Biochemist: The target is the HTH LytTR-type domain-containing protein from Arcticibacterium luteifluviistationis.

Target sequence: MKILNQPKFLNQTEPSMISHLQASSNYTVLTMKNGKKLISAYHLKTFEILFSDEDFIRINRANLVNSSFIKRTVLSDHGIYIQLKNKEEILIPRRRKAMLQEKYPNLFTTSQTTL

Starting nanobody: QVQLVESGGGLVQAGDSLRLSCAASGRIPSQYIMAWFRQAPGKEREFVAAIIWGGDGAYYADSVRGRFTISKDNAKNTVNLRMNSLKSEDTAIYYCAATSNGFLDTNNPLDSVDYWGQGTQVTVSS

Predicted structure:
């Protein structure tokens, strides 16, 4: 993969500028912290690997989120979700909760003791 | 080295449909993103639609979602834009565009697009 060989992208887009990445079919939409969007021909898994040394969390199959953009984790009638600083909500699937809680304990600051 | 040539523009009435075509010369690698942008007089080029050359993924600006359809024909080396329910605000020069690095910045096209066509005029009368 040649993402690292794209000088204008590398000079203009730091991982810290990204709020989250969303998979769509066989492309990825990168949403920037300022709300602007980049479209990428690369799969979400490529970015998960590329950003493995960054503070990104794979919340579910379709969402890779910059932890710095997470406002809180919320237990609601509709399940457990993260709320982003731009008020978007991303569901934490039941099967991923235990792993996410173990790997990222600070993500669950309000504790899910009633589960 | 990709050359892009648009066709299919013209004068139509509001509510009409129109189909634009973009013929590409040269080999197009699978990571290329092919796109349509448009520019009305006195305004900046704005994103319309994009499609991944090596895949099925299509992405649309909100102003055209549900009315326009981008498609491709890899065998004919073409990208098409079917425009339905045309409005006067769709009047613009429509440009075919390509990025070679697998990324498209829809807000800063001059910085992310590597190849532009010469454009085709679409005029929608009310």
């Amino acid at each position: 993969m040649k993402i690292l060989n794209q000088p204008k992208f590398l000079n203009q887009t730091e991982p810290s500028m990204i709020s989250h990445l969303q998979a769509s079919s066989n492309y990825t939409v990168l949403t920037m912290k300022n709300g602007k969007k980049l479209i990428s021909a690369y799969h979400l898994k490529t970015f998960e690997i590329l950003f493995s040394d960054e503070d990104f969390i794979r919340i579910n199959r379709a969402n890779l989120v910059n932890s710095s953009f997470i406002k809180r984790t919320v237990l609601s009638d509709h399940g457990i979700y993260i709320q982003l600083k731009n008020k978007e909500e991303i569901l934490i699937p039941r099967r991923r909760k235990a792993m996410l809680q173990e790997k990222y304990p600070n993500l669950f600051t309000t504790s899910q003791t009633t589960l | 080295q990709v050359q892009l040539v648009e066709s299919g523009g013209g004068l139509v009435q509001a509510g009409d449909s129109l189909r634009l075509s973009c013929a590409a010369s040269g080999r197009i690698p699978s990571q290329y993103i092919m796109a349509w942008f448009r520019q009305a007089p006195g305004k900046e080029r704005e994103f319309v639609a994009a499609i991944i050359w090596g895949g099925d993924g299509a992405y649309y600006a909100d102003s055209v979602r549900g009315r326009f359809t981008i498609s491709k024909d890899n065998a004919k080396n073409t990208v098409n834009l079917r425009m339905n329910s045309l409005k006067s605000e769709d009047t613009a020069i429509y440009y075919c565009a390509a990025t070679s690095n697998g990324f498209l910045d829809t807000n800063n096209p001059l910085d992310s697009v590597d190849y532009w066509g010469q454009g085709t005029q679409v005029t929608v009368s009310s």

All structures and binding changes here are computed predictions, not laboratory measurements.

In the first trial, what comes of changing the binder's tyrosine 59 to valine in CDR2, with phenylalanine 103 to proline and aspartate 111 to threonine in CDR3?

Structural biologist: The variant is expected to be a far weaker binder. Originally, Tyr59 rests on target Tyr27, Val29 and Ile39, while Phe103 nestles among target Phe9, Ser40, Tyr42 and Phe47. Losing both rings probably matters more than losing the peripheral Asp111, but the new pose is uncertain.

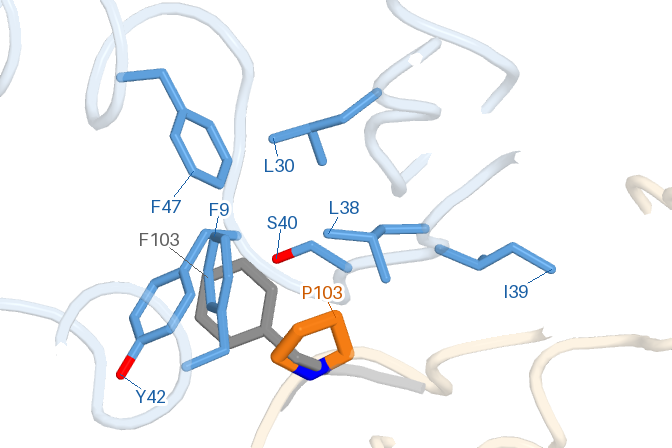
Phenylalanine 103 to proline, with the old side chain gray, the new one orange, and target residues including Phe9, Tyr42 and Phe47 blue. Here and below, any dashes link polar atoms that lie close in one sampled model; the description keeps to bonds found in a majority of the models.

Biochemist: What about tyrosine 59 to leucine alone?

Structural biologist: That is predicted to weaken binding greatly, and no reliable pose emerges. Leucine is hydrophobic, but may not cover target Tyr27, Val29 and Ile39 as a flat ring does.

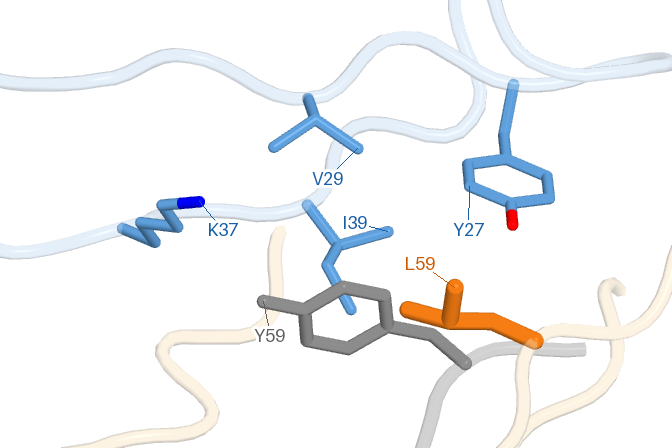
Tyrosine 59 to leucine, beside target Tyr27, Val29 and Ile39.

Biochemist: And tyrosine 59 to isoleucine?

Structural biologist: Predicted binding weakens, though less severely. The pose is again unsettled, leaving that difference unexplained, but this patch seems to need more than hydrophobicity.

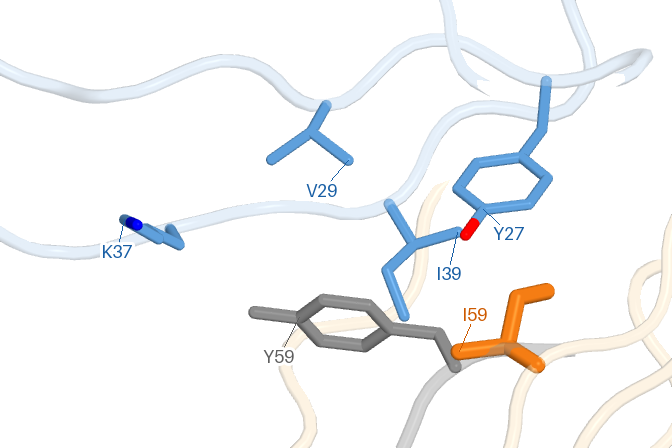
Tyrosine 59 to isoleucine, beside target Tyr27, Val29 and Ile39.

Biochemist: How does asparagine 101 to tryptophan, in CDR3, fare?

Structural biologist: It is predicted to strengthen binding, and becomes the baseline. Asparagine only grazes target Phe9 and Tyr42, whereas tryptophan lies against target Lys8 and Phe9, plausibly burying more surface.

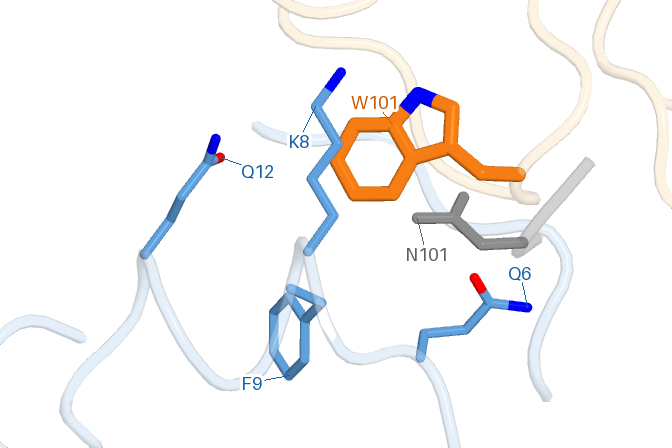
Asparagine 101 to tryptophan, near target Lys8 and Phe9.

Biochemist: Suppose CDR2 takes glycine 55 to asparagine, and CDR3 takes tryptophan 101 to phenylalanine, glycine 102 to serine and phenylalanine 103 to tyrosine?

Structural biologist: A much weaker binder is expected, with no dependable pose. In the baseline, Gly102 forms a backbone hydrogen bond with target Ala41. A side chain there might crowd the pairing, although no replacement is isolated.

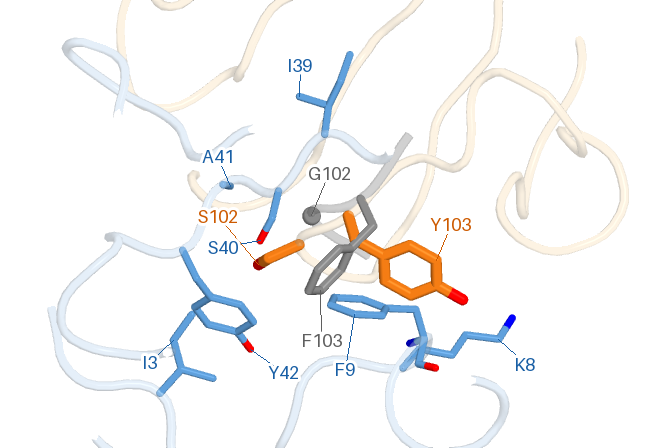
Phenylalanine 103 to tyrosine and glycine 102 to serine, near target Phe9, Ala41 and Tyr42.

Biochemist: What does tryptophan 101 to glycine do?

Structural biologist: It is predicted to weaken binding sharply. Packing against target Lys8 and Phe9 gives way to glancing contact with Pro7 and Tyr42, although binder Phe103 now reaches target Leu30. Glycine may also loosen the loop.

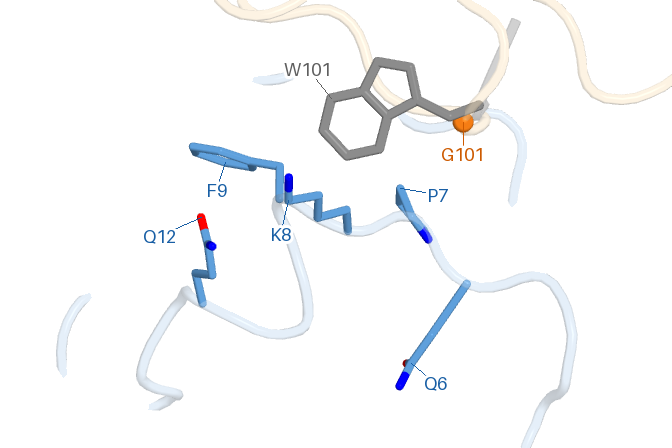
Tryptophan 101 to glycine, near target Pro7, Lys8 and Phe9.

Biochemist: And alanine 58 to phenylalanine in CDR2, with phenylalanine 103 to isoleucine and leucine 104 to tryptophan in CDR3?

Structural biologist: This is expected to be a far weaker binder. Position 58 keeps its backbone bond to target Tyr27, and Trp104 finds new packing, including target Phe9 and Met32. However, the backbone bond to target Ile39 shifts from position 104 to 103, and Gly102 loses target Ala41, suggesting the loop slips out of register.

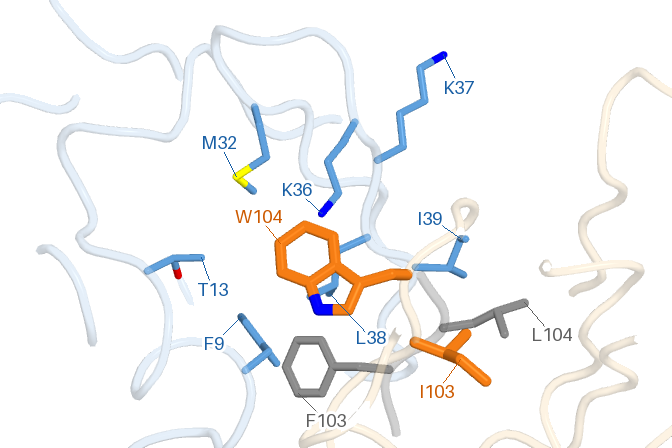
Phenylalanine 103 to isoleucine and leucine 104 to tryptophan, near target Phe9, Met32 and Ile39.

Biochemist: What about tyrosine 59 to phenylalanine, plus aspartate 105 to leucine and asparagine 107 to arginine in CDR3?

Structural biologist: Together they are predicted to weaken binding greatly. Tyr59 loses its hydroxyl, and Asn107's hydrogen bond to the backbone of target Lys37 is at risk. Without a trustworthy pose, the cause stays open.

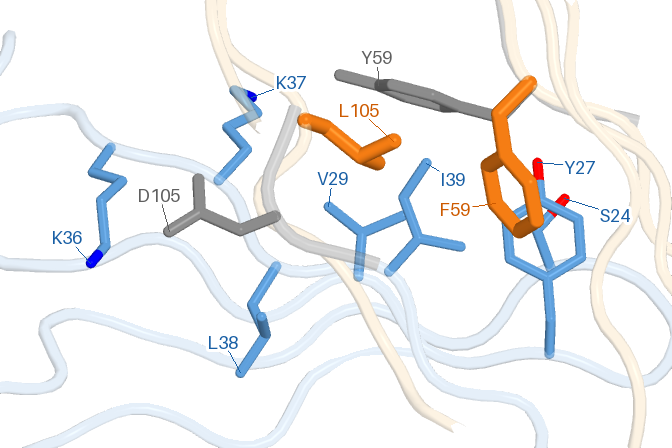
Tyrosine 59 to phenylalanine and aspartate 105 to leucine, overlaid on the baseline pose near target Tyr27 and Leu38.

Biochemist: How about isoleucine 52 to glutamine and aspartate 56 to glutamate in CDR2, with glycine 102 to tyrosine?

Structural biologist: Expected binding is much weaker, and the variant cannot be placed reliably. Glutamine puts a polar group where Ile52 meets target Tyr27 and Ala41, and tyrosine may not fit where Gly102 approaches the target backbone.

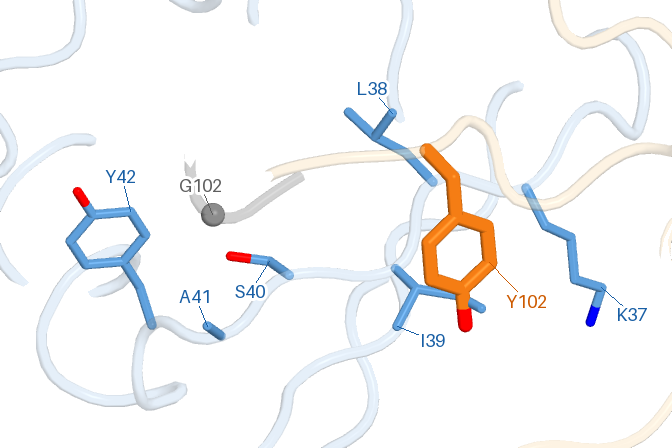
Glycine 102 to tyrosine, overlaid on the baseline pose near target Ser40 and Ala41.

Biochemist: Within CDR3, what of phenylalanine 103 to isoleucine, leucine 104 to phenylalanine and threonine 106 to serine?

Structural biologist: They are predicted to weaken binding severely. Baseline Leu104 and Thr106 pair with the backbone of target Ile39 and Lys37. Their side chains and Phe103 may help align that pairing, but the new arrangement is unclear.

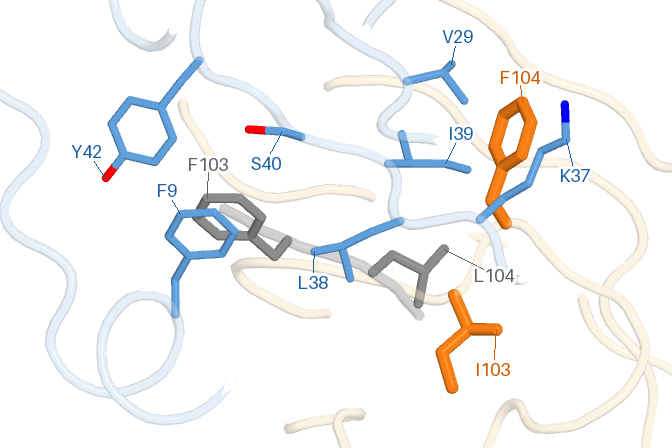
Phenylalanine 103 to isoleucine and leucine 104 to phenylalanine, overlaid on the baseline pose near target Phe9 and Ile39.

Biochemist: And phenylalanine 103 to isoleucine with alanine 50 to leucine and isoleucine 52 to asparagine in CDR2?

Structural biologist: Again a far weaker binder is expected, with an unresolved pose. Leucine might crowd target Ile39, which Ala50 just brushes. Every trial containing Ile103 fares badly, casting suspicion on it without isolating it.

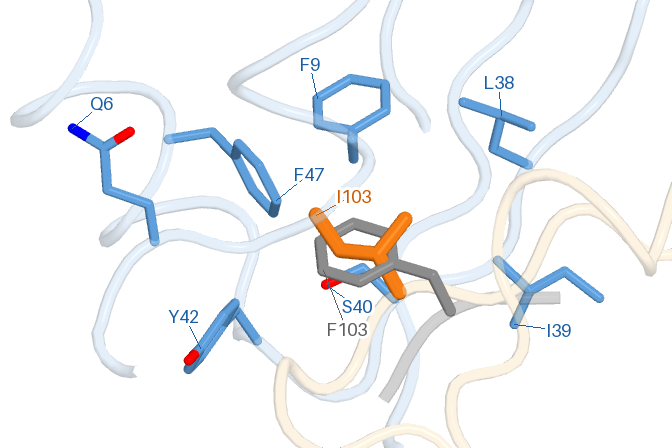
Phenylalanine 103 to isoleucine, near target Phe9, Tyr42 and Phe47.

Biochemist: What follows from aspartate 56 to histidine, tryptophan 101 to glutamate and phenylalanine 103 to tryptophan?

Structural biologist: Binding is predicted to weaken greatly. Asp56 hardly meets the target, so likelier causes are lost Trp101 packing or an oversized ring at 103, though no convincing pose settles it.

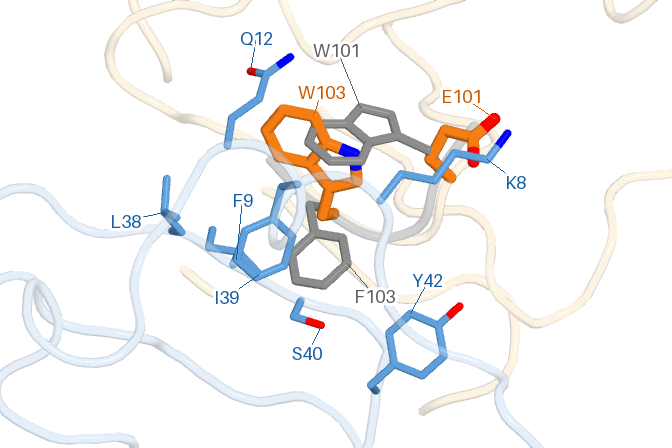
Phenylalanine 103 to tryptophan and tryptophan 101 to glutamate, near target Lys8, Phe9 and Tyr42.

Biochemist: What about tryptophan 101 to aspartate, aspartate 105 to serine and threonine 106 to isoleucine?

Structural biologist: This is expected to be a stronger binder, and all three enter the baseline. Asp101 trades tryptophan's packing for contact with target Pro7 and a hydrogen bond to the backbone of target Lys8. Ser105 settles against target Leu38, and Ile106 keeps its backbone pairing while lying against target Lys37 and Ile39. Binder Asp114 also gains a salt bridge to target Lys8. The credit belongs to the combination.

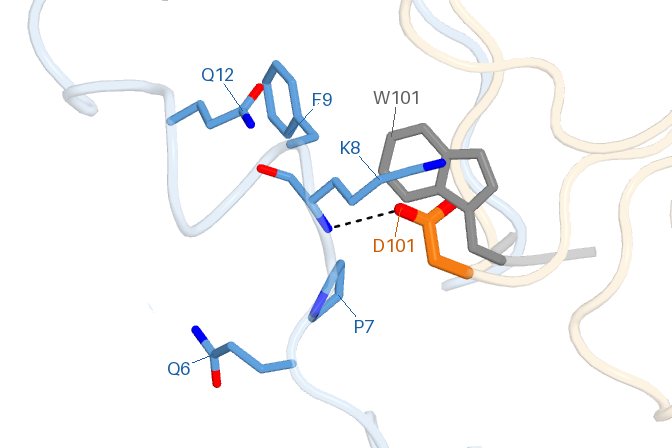
Tryptophan 101 to aspartate, near target Pro7, Lys8 and Phe9.

Biochemist: And glutamine 31 to histidine in CDR1, with aspartate 101 to threonine, asparagine 108 to aspartate and serine 112 to threonine in CDR3?

Structural biologist: Predicted binding is essentially unchanged, so the baseline stays. Asp108 gains a salt bridge to target Lys36, and Thr112 meets target Phe9, but target Lys8 loses its bonds to binder positions 101 and 114. Gains and losses may cancel.

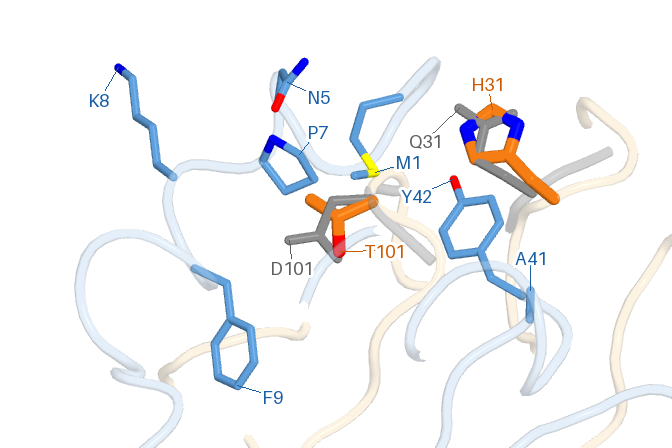
Aspartate 101 to threonine and glutamine 31 to histidine, near target Pro7, Lys8 and Tyr42.

Biochemist: What does phenylalanine 103 to leucine do alone?

Structural biologist: That single replacement is predicted to weaken binding greatly. Leucine retains target Pro7, Phe9 and Ser40 and adds Leu38, but no longer reaches Leu30, Tyr42 or Phe47. The phenyl ring appears necessary to fill this largely aromatic pocket.

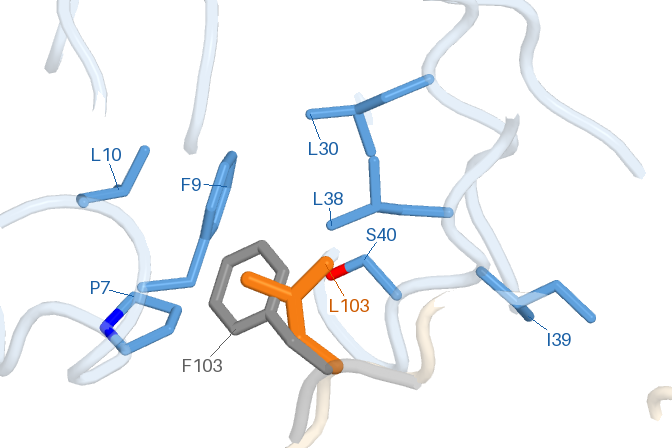
Phenylalanine 103 to leucine, near target Phe9, Leu30 and Leu38.

Biochemist: And aspartate 101 to serine?

Structural biologist: A weaker binder is expected. Serine still touches target Pro7 but loses the hydrogen bond to target Lys8, while binder Gly102 loses its bond to target Ser40. Despite new contacts with target Phe9 elsewhere, the loop may be less well seated.

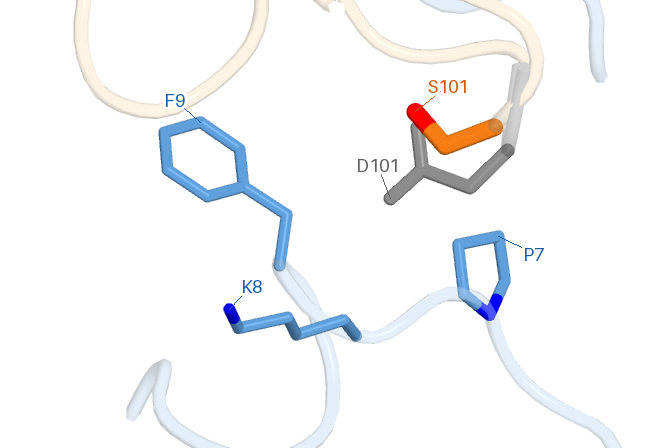
Aspartate 101 to serine, near target Pro7, Lys8 and Phe9.

Biochemist: How about isoleucine 52 to valine, with threonine 99 to alanine, asparagine 108 to aspartate and serine 112 to threonine in CDR3?

Structural biologist: These are predicted to strengthen binding, and all join the baseline. Asp108 turns a hydrogen bond with target Lys36 into a salt bridge, this time with Asp101 retained. Val52 keeps target Ala41 but lets go of Tyr27, Ala99 makes no lasting contact, and Thr112 skims target Leu38. The charge pair is a plausible contributor, though never tested alone.

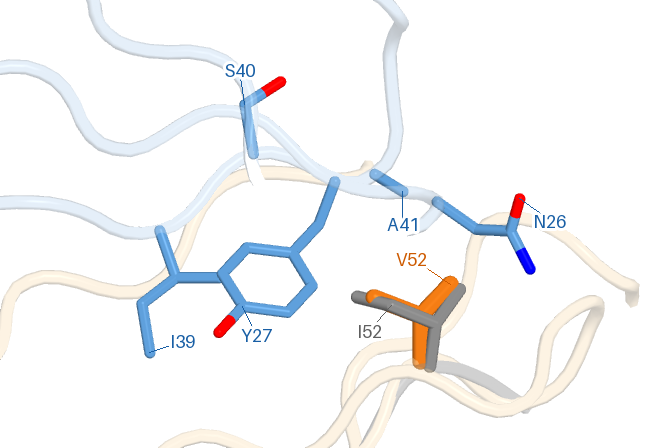
Isoleucine 52 to valine, near target Tyr27 and Ala41.

Biochemist: What of glycine 57 to phenylalanine in CDR2, with phenylalanine 103 to valine, isoleucine 106 to lysine and threonine 112 to phenylalanine?

Structural biologist: The result is expected to be a much weaker binder. The new rings find target Tyr27, Phe9 and Leu38, and Lys106 preserves isoleucine's contacts. But Val103 falls short of target Leu10, Leu30, Tyr42 and Phe47, and binder Ala58 loses its bond to target Tyr27. Extra packing elsewhere apparently cannot compensate.

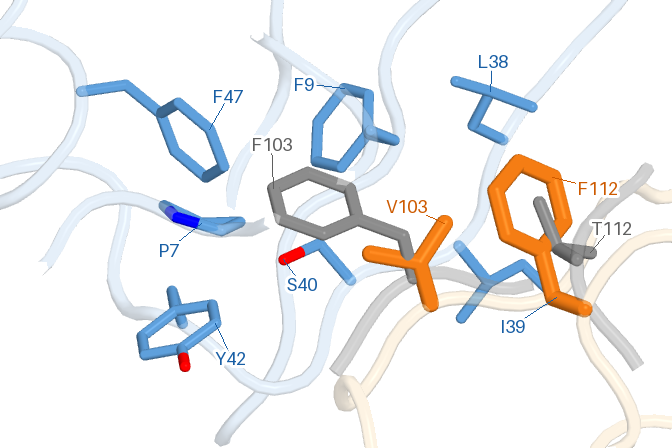
Phenylalanine 103 to valine and threonine 112 to phenylalanine, near target Phe9, Leu38 and Tyr42.

Biochemist: Which design comes out best overall?

Structural biologist: The current baseline, which is expected to be a far stronger binder than the starting nanobody. It carries Val52, Ala99, Asp101, Ser105, Ile106, Asp108 and Thr112.

Final sequence: QVQLVESGGGLVQAGDSLRLSCAASGRIPSQYIMAWFRQAPGKEREFVAAIVWGGDGAYYADSVRGRFTISKDNAKNTVNLRMNSLKSEDTAIYYCAAASDGFLSINDPLDTVDYWGQGTQVTVSS

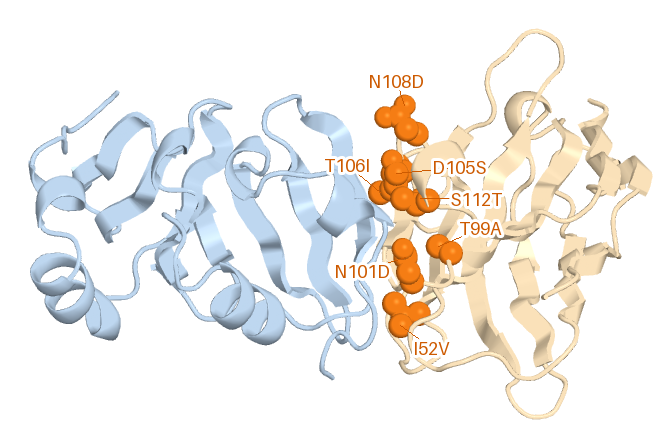
The final complex, with the target pale blue, the binder pale orange and side chains that differ from the start as orange spheres.

Biochemist: So what does this target want from a binder?

Structural biologist: The predictions favor a CDR3 whose backbone at 102, 104 and 106 pairs with the target strand from Lys37 to Ala41, supported by two aromatic anchors. Phe103 fills the pocket lined by target Phe9, Tyr42 and Phe47, and Tyr59 covers target Tyr27, Val29 and Ile39. Binder Ile33 and framework Phe47 also rest on target Ile39.

Around that core, they favor keeping Gly102, hydrophobic side chains at 52 and 106, and acidic ones at 108 and 114 facing target Lys36 and Lys8, though no trial isolates these. Position 101 seems to benefit from gripping the target around Lys8, through either tryptophan's packing or, alongside Ser105 and Ile106, aspartate's hydrogen bond.

They disfavor aliphatic replacements at either anchor, and glycine or serine at 101. Even tyrosine and tryptophan at 103 appear only in combinations predicted to bind far more weakly.